The target is the ribonuclease P protein component of Porphyromonas crevioricanis.

Target sequence: MWHKDLLSIAPSMSNSSYSLSKAERLYLREQIADLHRKGKSFVAYPLRVVWLVCPIQEEVPPLRMLVSVAKRRFRRANKRNRIKRLVRENHRLRKLEISEFLSDHGLQLDLAYMMVGEQLPSFDEIGKAVTRALNRIQKELV

Starting minibinder, the first template: EDEEDSEEFKDLFDEYVEHFYDMYQDAAKEYGLEDEDYKDLSEEEFKEYYKDFIKSFVRKIRQ

A model of the two together, with the target as the first chain:
Amino acid sequence: MWHKDLLSIAPSMSNSSYSLSKAERLYLREQIADLHRKGKSFVAYPLRVVWLVCPIQEEVPPLRMLVSVAKRRFRRANKRNRIKRLVRENHRLRKLEISEFLSDHGLQLDLAYMMVGEQLPSFDEIGKAVTRALNRIQKELV
Amino acid sequence: EDEEDSEEFKDLFDEYVEHFYDMYQDAAKEYGLEDEDYKDLSEEEFKEYYKDFIKSFVRKIRQ
């Protein structure tokens, strides 16, 4: 008999998956709550930026980011997804310097970008906003 | 002690309900939520369950 029948009912995957899934939900919930309660907030238009320096955690990258777009600002999902991709791409292109700084100083940073602008932004507009945001955060860490 | 009944506060609250709902929905997709510990919530259910949390955030960003 094939033991991969257990894969279709999946108790072993469920132990690691449930623990990881429960930890990820509780972790994300607690991280969002901590970010909200303890984090600093500013606007780098068209983005609101919320950020929190966190204790070093094993197996966690020095910089984590989230991005959100409200439906009332952009009703069409393709536009919301495009904005999220623009933010992630511009963040990815600019994260190296601050990530190295964080690693060198034993720091971890949680970061949320919230779209608060009313018009669909260009790649360049988001790039300028992300640059201003990351520069401001790094200056406060020095 | 800002007025939570002001139109400005209500508009911000509704906007940030949508921001936090979007974050949680993305997390659920990426990490896979298990059924008994966390149910898929409609936006209205999410709004009610996290109402106090989101109000506190809106108060903070208005300062």
């Amino acid at each position: 008999m094939w033991h991969k029948d257990l894969l279709s009912i999946a108790p072993s995957m469920s132990n690691s998956s449930y623990s990881l899934s429960k930890a990820e939900r509780l972790y994300l919930r607690e991280q969002i709550a901590d970010l909200h309660r303890k984090g600093k907030s500013f606007v780098a238009y068209p983005l609101r930026v919320v950020w929190l320096v966190c204790p070093i955690q094993e197996e966690v990258p020095p910089l984590r980011m989230l991005v959100s777009v409200a439906k009332r600002r952009f009703r069409r999902a393709n536009k919301r997804n495009r904005i999220k991709r623009l933010v992630r791409e511009n963040h990815r292109l600019r994260k190296l310097e601050i990530s190295e700084f964080l690693s060198d100083h034993g720091l971890q940073l949680d970061l949320a970008y919230m779209m608060v602008g009313e018009q669909l932004p260009s790649f360049d507009e988001i790039g300028k906003a992300v640059t201003r945001a990351l520069n401001r955060i790094q200056k406060e860490l020095v | 002690e800002d007025e939570e009944d002001s139109e400005e506060f209500k508009d911000l609250f509704d906007e940030y309900v949508e921001h936090f709902y979007d974050m949680y929905q993305d997390a659920a997709k990426e990490y896979g939520l298990e059924d008994e510990d966390y149910k898929d919530l409609s936006e209205e259910e999410f709004k009610e369950y996290y109402k106090d949390f989101i109000k506190s955030f809106v108060r903070k960003i208005r300062q």

All structures, and all verdicts on whether a mutation strengthens, weakens or preserves binding, are computed rather than measured.

The first mutant combines E18H and F53P. In binder helix 1, E18 rests against target A70, K71 and R72 and hydrogen-bonds to the backbone of the latter two; in helix 2, F53 touches target A33 and H36. Per the model, the pair probably lowers affinity greatly. H18 loses the hydrogen bonds and P53 keeps only H36. Proline may also distort the helix, so either mutation could be responsible.

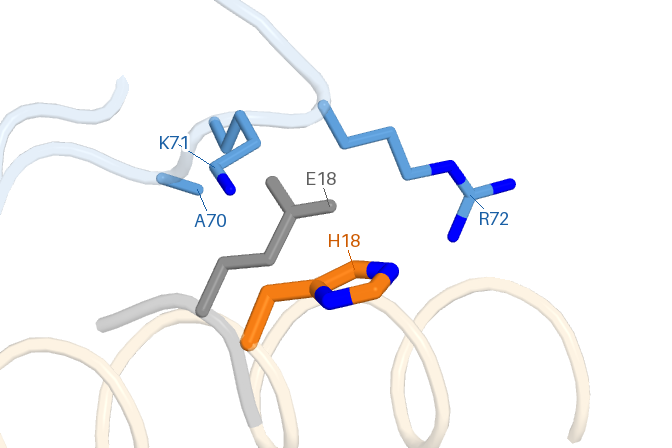
E18H beside target A70, K71 and R72, with the old side chain gray, the new one orange and target residues blue. These views use one predicted model apiece and draw its polar contacts as dashes; the text follows the consensus of the predictions, so the two can differ.

H19A and I61F alter a histidine that hydrogen-bonds to target S68 and the M115 backbone, and an isoleucine touching target R48. Binding-wise, the mutant is predicted to be severely impaired. It cannot be placed reliably on the target; alanine plausibly leaves the ring's space unfilled.

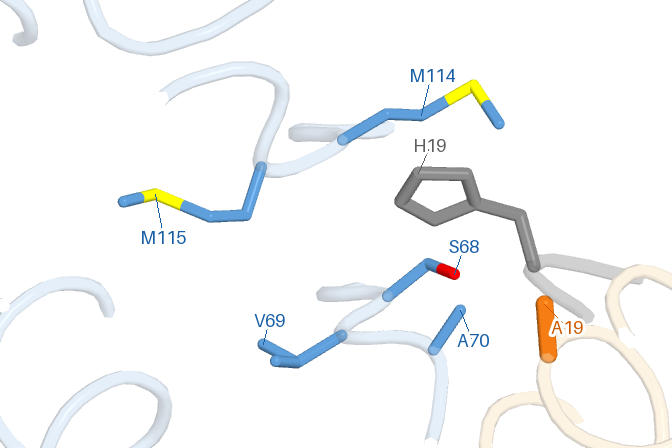
H19A with target S68, V69, A70, M114 and M115.

Y16W, Y24K and Y38L replace three tyrosines: Y16 hydrogen-bonds to target R48, Y24 touches target R29 and I32, and loop residue Y38 has no steady partner. The mutant is modelled as a much worse binder than the template. W16 loses the hydrogen bond, K24 moves to target L28, and the binder shifts, drawing its F20 and F57 off target M114. The lost nonpolar packing may contribute.

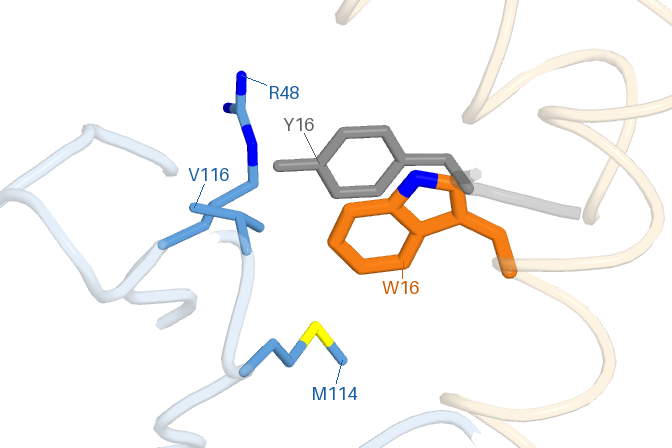
Y16W with target R48, M114 and V116.

L33T changes a loop residue without steady contacts, and F57H a helix 2 ring lying against target H36, V50 and M114. Together they sharply weaken predicted binding. H57 retains only H36, suggesting that a polar ring serves the valine and methionine poorly.

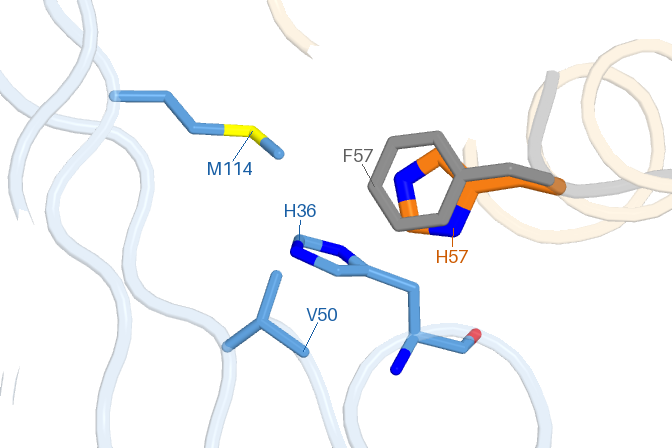
F57H with target H36, V50 and M114.

K39E, at an unengaged loop position, accompanies F53L, beside target A33 and H36. Per the model, affinity probably stays about the same, and the template is retained. L53 touches target A33 and R37, so an aromatic ring seems unnecessary here.

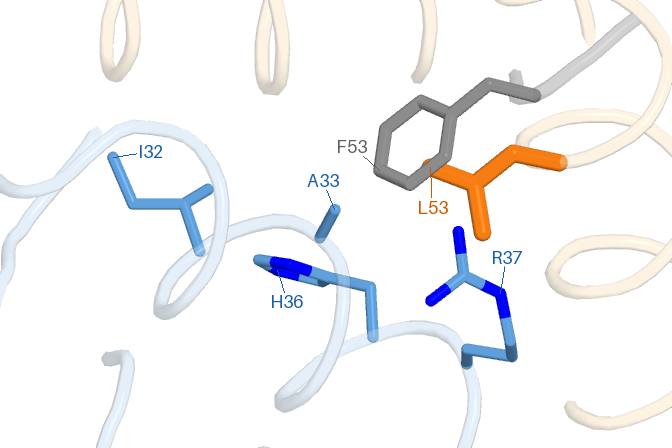
F53L with target I32, A33, H36 and R37.

E18I removes the carboxylate bonded to the target's K71 and R72 backbone, while G32E alters a loop glycine with no regular partner. Predicted binding is heavily impaired, and no dependable pose emerges. Isoleucine's side chain cannot accept hydrogen bonds, though losing glycine's flexibility could also matter.

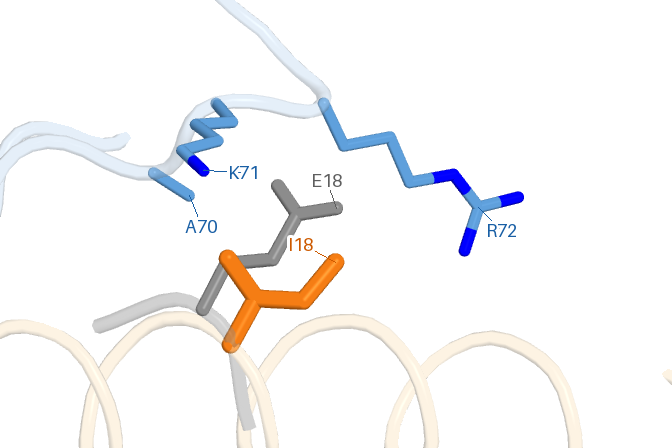
E18I with target A70, K71 and R72.

E18D shortens that same acid, and Y24A removes the ring touching target R29 and I32. The mutant is computed to bind about as well as the template, which stays. D18 bonds to target R72 through both a backbone hydrogen bond and a salt bridge, while A24 loses contact. Keeping the carboxylate appears to matter more than keeping this ring.

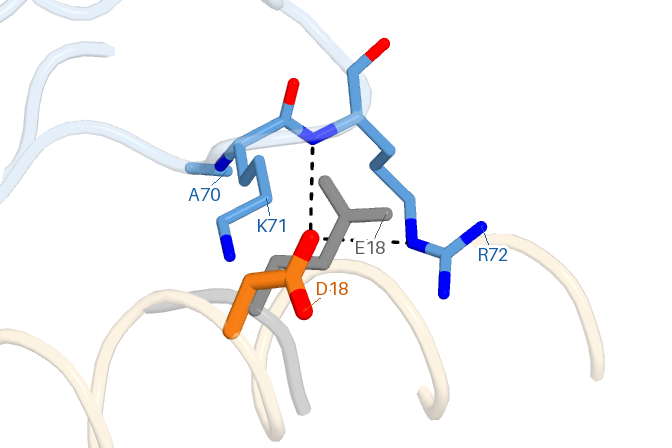
E18D with target A70, K71 and R72.

D14N, E18R and D22R replace three helix 1 acids, the first two engaging target R72 and the third target V69 and K84. They greatly weaken modelled binding and leave the pose uncertain. Arginines facing this basic surface are probably repelled.

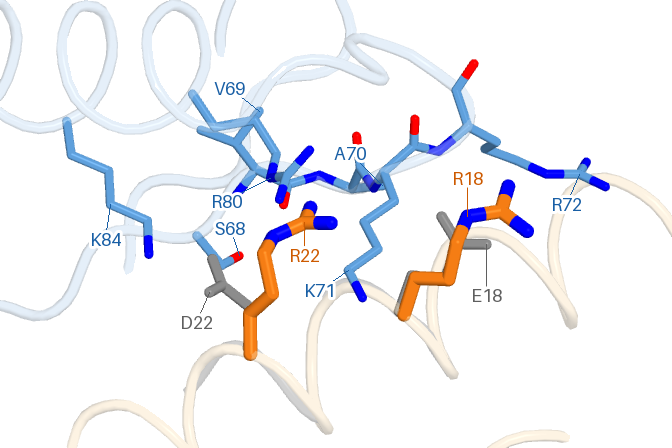
E18R and D22R, overlaid on the template's pose, near target V69, K71, R72 and K84.

E15L replaces an acid salt-bridged to target R73, and H19F the histidine lodged among target S68, V69, A70, M114 and M115. Per the model, the pair probably boosts affinity, and this mutant becomes the template. L15 still lies against target R72 and R73. F19 gives up the hydrogen bond to M115 but reaches target V116, and binder D22 gains a hydrogen bond to S68. The site may favor nonpolar bulk, although neither mutation is tested alone.

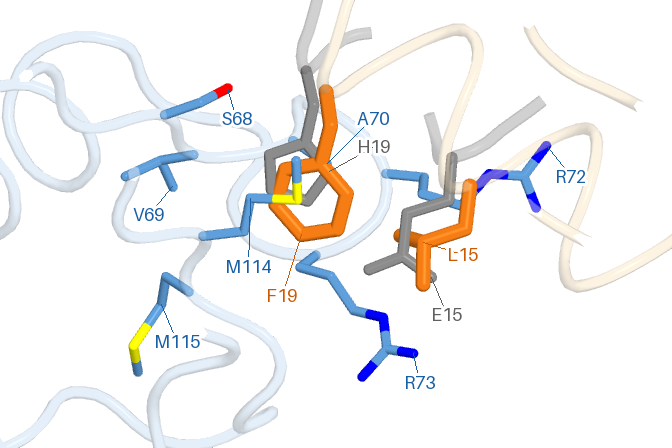
H19F and E15L with target S68, A70, R72, R73, M114 and M115.

E18K, D22W and F53Y change the acids paired with target R72 and K84 and the ring against target A33, H36 and R37. In binding terms, the mutant is predicted to be badly impaired. No trustworthy pose is available, but losing both salt bridges is a likely cause.

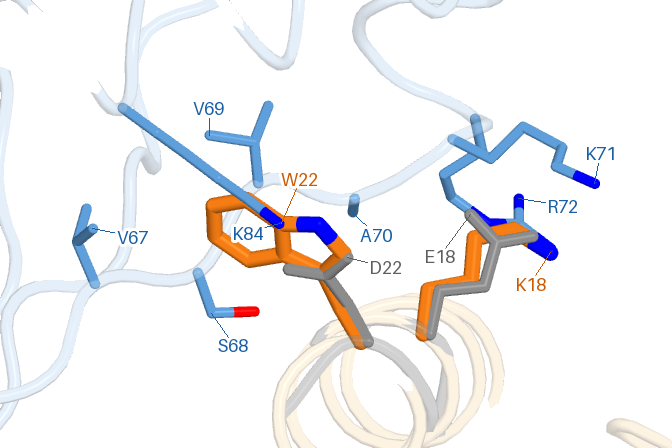
D22W and E18K, overlaid on the template's pose, near target S68, V69, R72 and K84.

E18V removes the acid holding target K71 and R72, and A27K enlarges a helix 1 alanine touching target Y27. The expected result is a far worse binder than the template, with its placement unresolved. Valine lacks the carboxylate, and lysine may add crowding or repulsion.

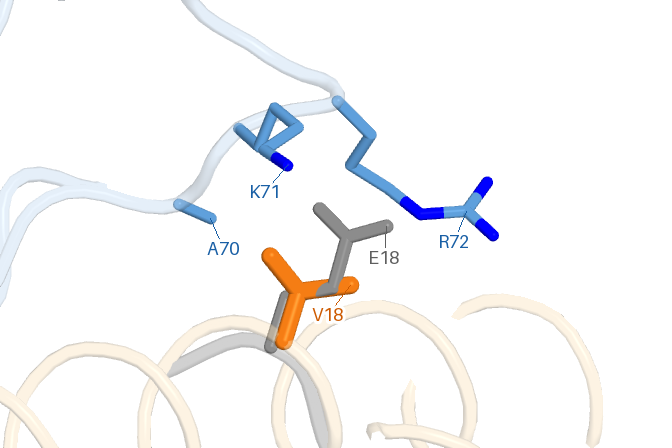
E18V, overlaid on the template's pose, near target A70, K71 and R72.

L15E restores the acid beside target R72 and R73, F20L replaces a ring on target H36 and M114, and E30D shortens an acid paired with target R25. The combination weakens predicted binding. The R73 salt bridge returns and the R25 bridge survives, but binder L20 loses M114, F19 loses target V116, and E18 loses its bridge to R72. The restored charge pair apparently cannot offset these losses.

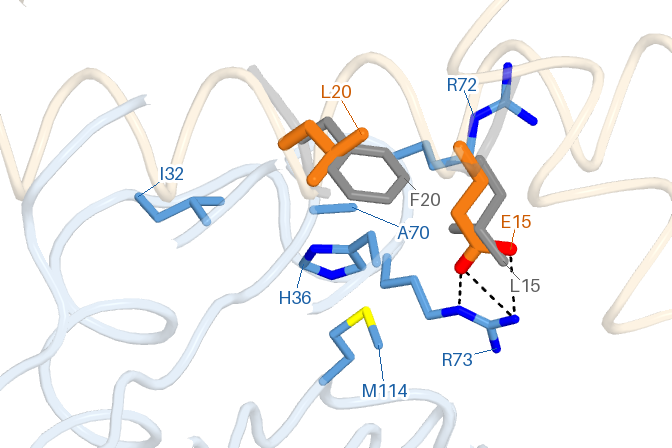
L15E and F20L with target I32, H36, R72, R73 and M114.

E18R reverses the charge facing target R72, and F57W enlarges the ring on target H36, V50 and M114. By the model's estimate, affinity probably falls steeply. With no reliable pose, repulsion at position 18 and crowding at 57 remain conjectures.

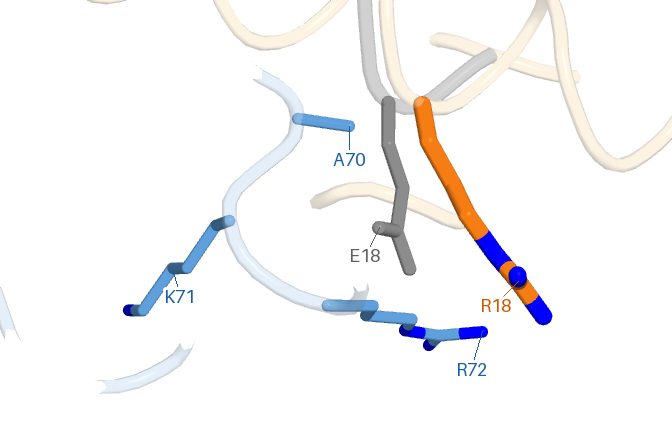
E18R with target A70, K71 and R72.

Y16R, M23F and I61N replace two residues touching target R48 and a methionine set among target H36, L66, S68 and M114. Computed binding is severely impaired, and no clear arrangement emerges. R16 may repel R48, and a rigid ring may not fit where methionine bends.

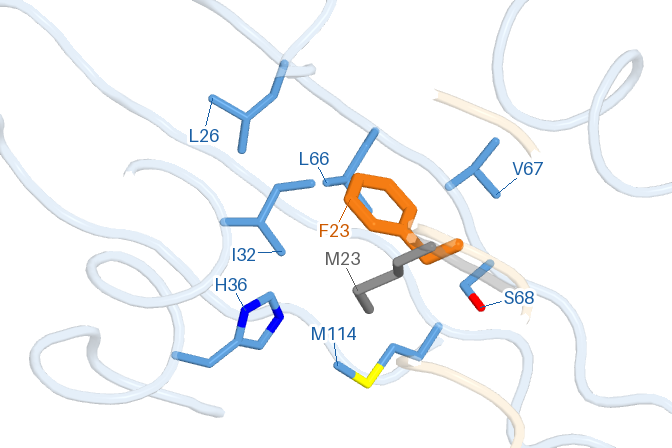
M23F, overlaid on the template's pose, near target I32, H36, L66, S68 and M114.

E18Q neutralizes the acid at target R72, M23V shortens the same methionine, and D37S changes an unengaged loop residue. The mutant is predicted to bind far less well than the template, and its pose is undetermined. Glutamine can still hydrogen-bond, so charge itself may count, though valine may also leave a gap.

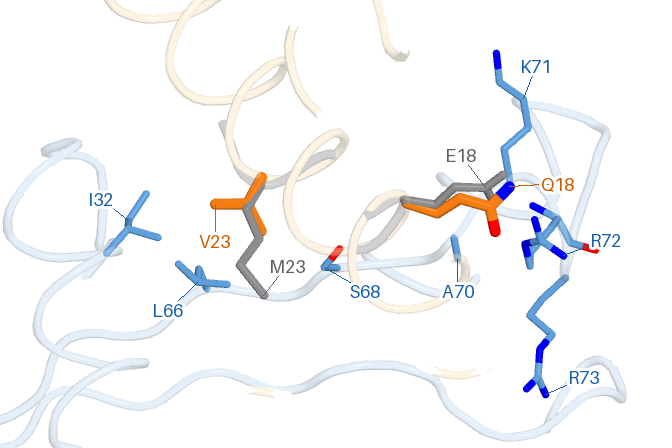
M23V and E18Q, overlaid on the template's pose, near target I32, L66, S68, K71 and R72.

E18D shortens the acid bonded to target K71 and R72, while D22S removes the one bonded to target S68, V69 and K84. The pair has essentially no effect on modelled binding and is not carried forward. D18 keeps the backbone hydrogen bonds, whereas S22 only grazes the target. A new salt bridge from binder E30 to target R88 may compensate.

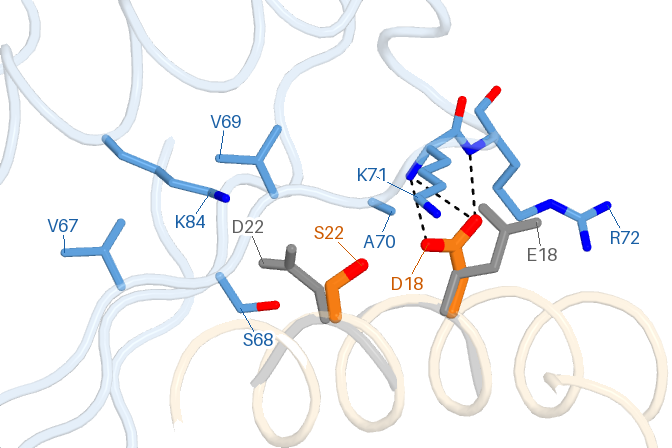
E18D and D22S with target S68, V69, K71, R72 and K84.

D14E, E36D and F53V alter an acid that brushes target R72, a loop acid without a steady partner, and the ring on target A33, H36 and R37. Per the model, they probably raise affinity, and the mutant becomes the template. In a shifted pose, E14 remains marginal and V53 touches only A33, but D36 hydrogen-bonds to target S21 and forms a salt bridge with target R25. Binder Y24 also gains a hydrogen bond to R25. Engaging this helix may explain the gain, which cannot be assigned to one mutation.

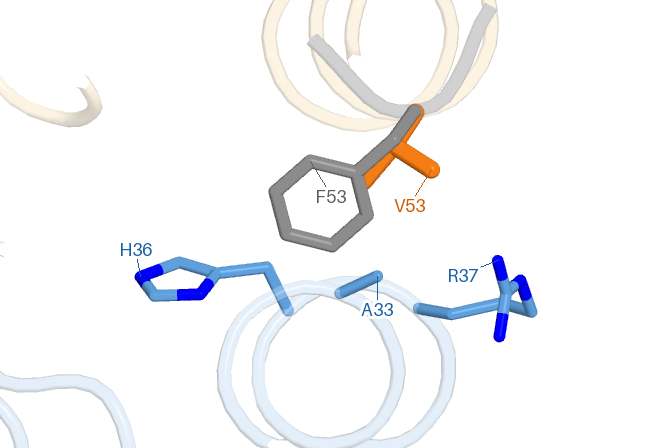
F53V with target A33, H36 and R37, the earlier binder overlaid on the mutant's pose.

Y38V and D40N change loop residues that now meet the target: Y38 lies against its K22 and R25, and D40 pairs with its R25 and R29. Binding-wise, the mutant is predicted to be impaired. V38 touches R29 instead, N40 disengages, and binder Y24 loses its bond to R25, suggesting that the network around this arginine is useful.

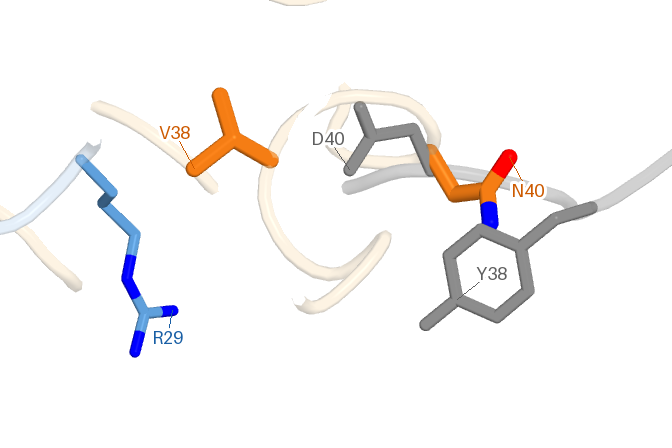
Y38V and D40N with target R29, the template overlaid on the mutant's pose.

D2N, A27V and V53D change a free residue near the N-terminus, an alanine on target L28 and a valine on target A33. The mutant is modelled as a worse binder than the template. D53 gains a salt bridge to target R37, but the pose shifts, and V27 meets target I32 while binder F20 and M23 lose it. Disturbed packing probably outweighs the added charge pair.

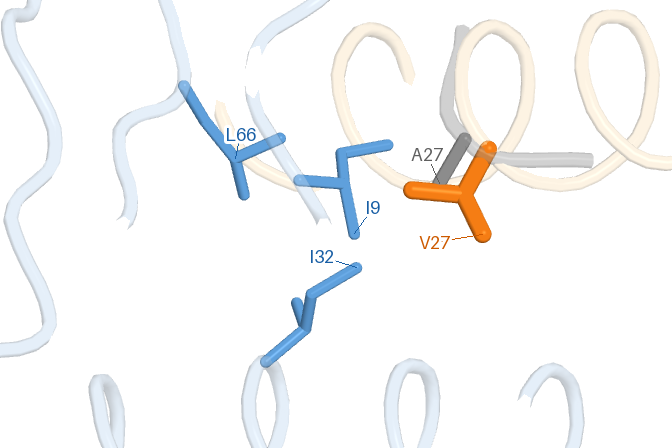
A27V with target I9, I32 and L66, the template overlaid on the mutant's pose.

The best design overall carries D14E, E15L, H19F, E36D and F53V. It is predicted to bind far better than the starting minibinder, through a confidently modelled interface.

Final sequence: EDEEDSEEFKDLFELYVEFFYDMYQDAAKEYGLEDDDYKDLSEEEFKEYYKDVIKSFVRKIRQ

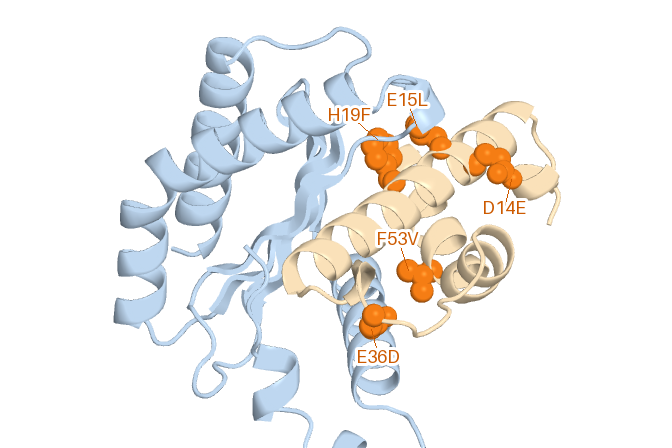
The final complex, with the target pale blue, the binder pale orange and side chains that differ from the start as orange spheres.

The predictions favor a binder with a nonpolar center bordered by acids. At the center, binder Y16, F19, M23 and F57 gather around target M114, with Y16 also hydrogen-bonding to target R48 and binder F20 covering target I32 and H36. Aromatic rings at 16, 19, 20 and 57 and a flexible methionine at 23 appear to suit this surface. Leucine serves at 15, and position 53 accepts phenylalanine, leucine or valine.

At the border, the most consistent preference is a carboxylate at binder position 18, facing the backbone of target K71 and R72. Glutamate or aspartate serves, while every mutant with another residue there fares far worse in the model, albeit always alongside other mutations. Binder D22 and D26 meet target K84, although serine is tolerated at 22, and binder D36, Y38 and D40 surround target R25. The predictions argue against positive charges facing these basic patches, against shrinking the central side chains or making them polar, and against trading nonpolar packing for an extra salt bridge.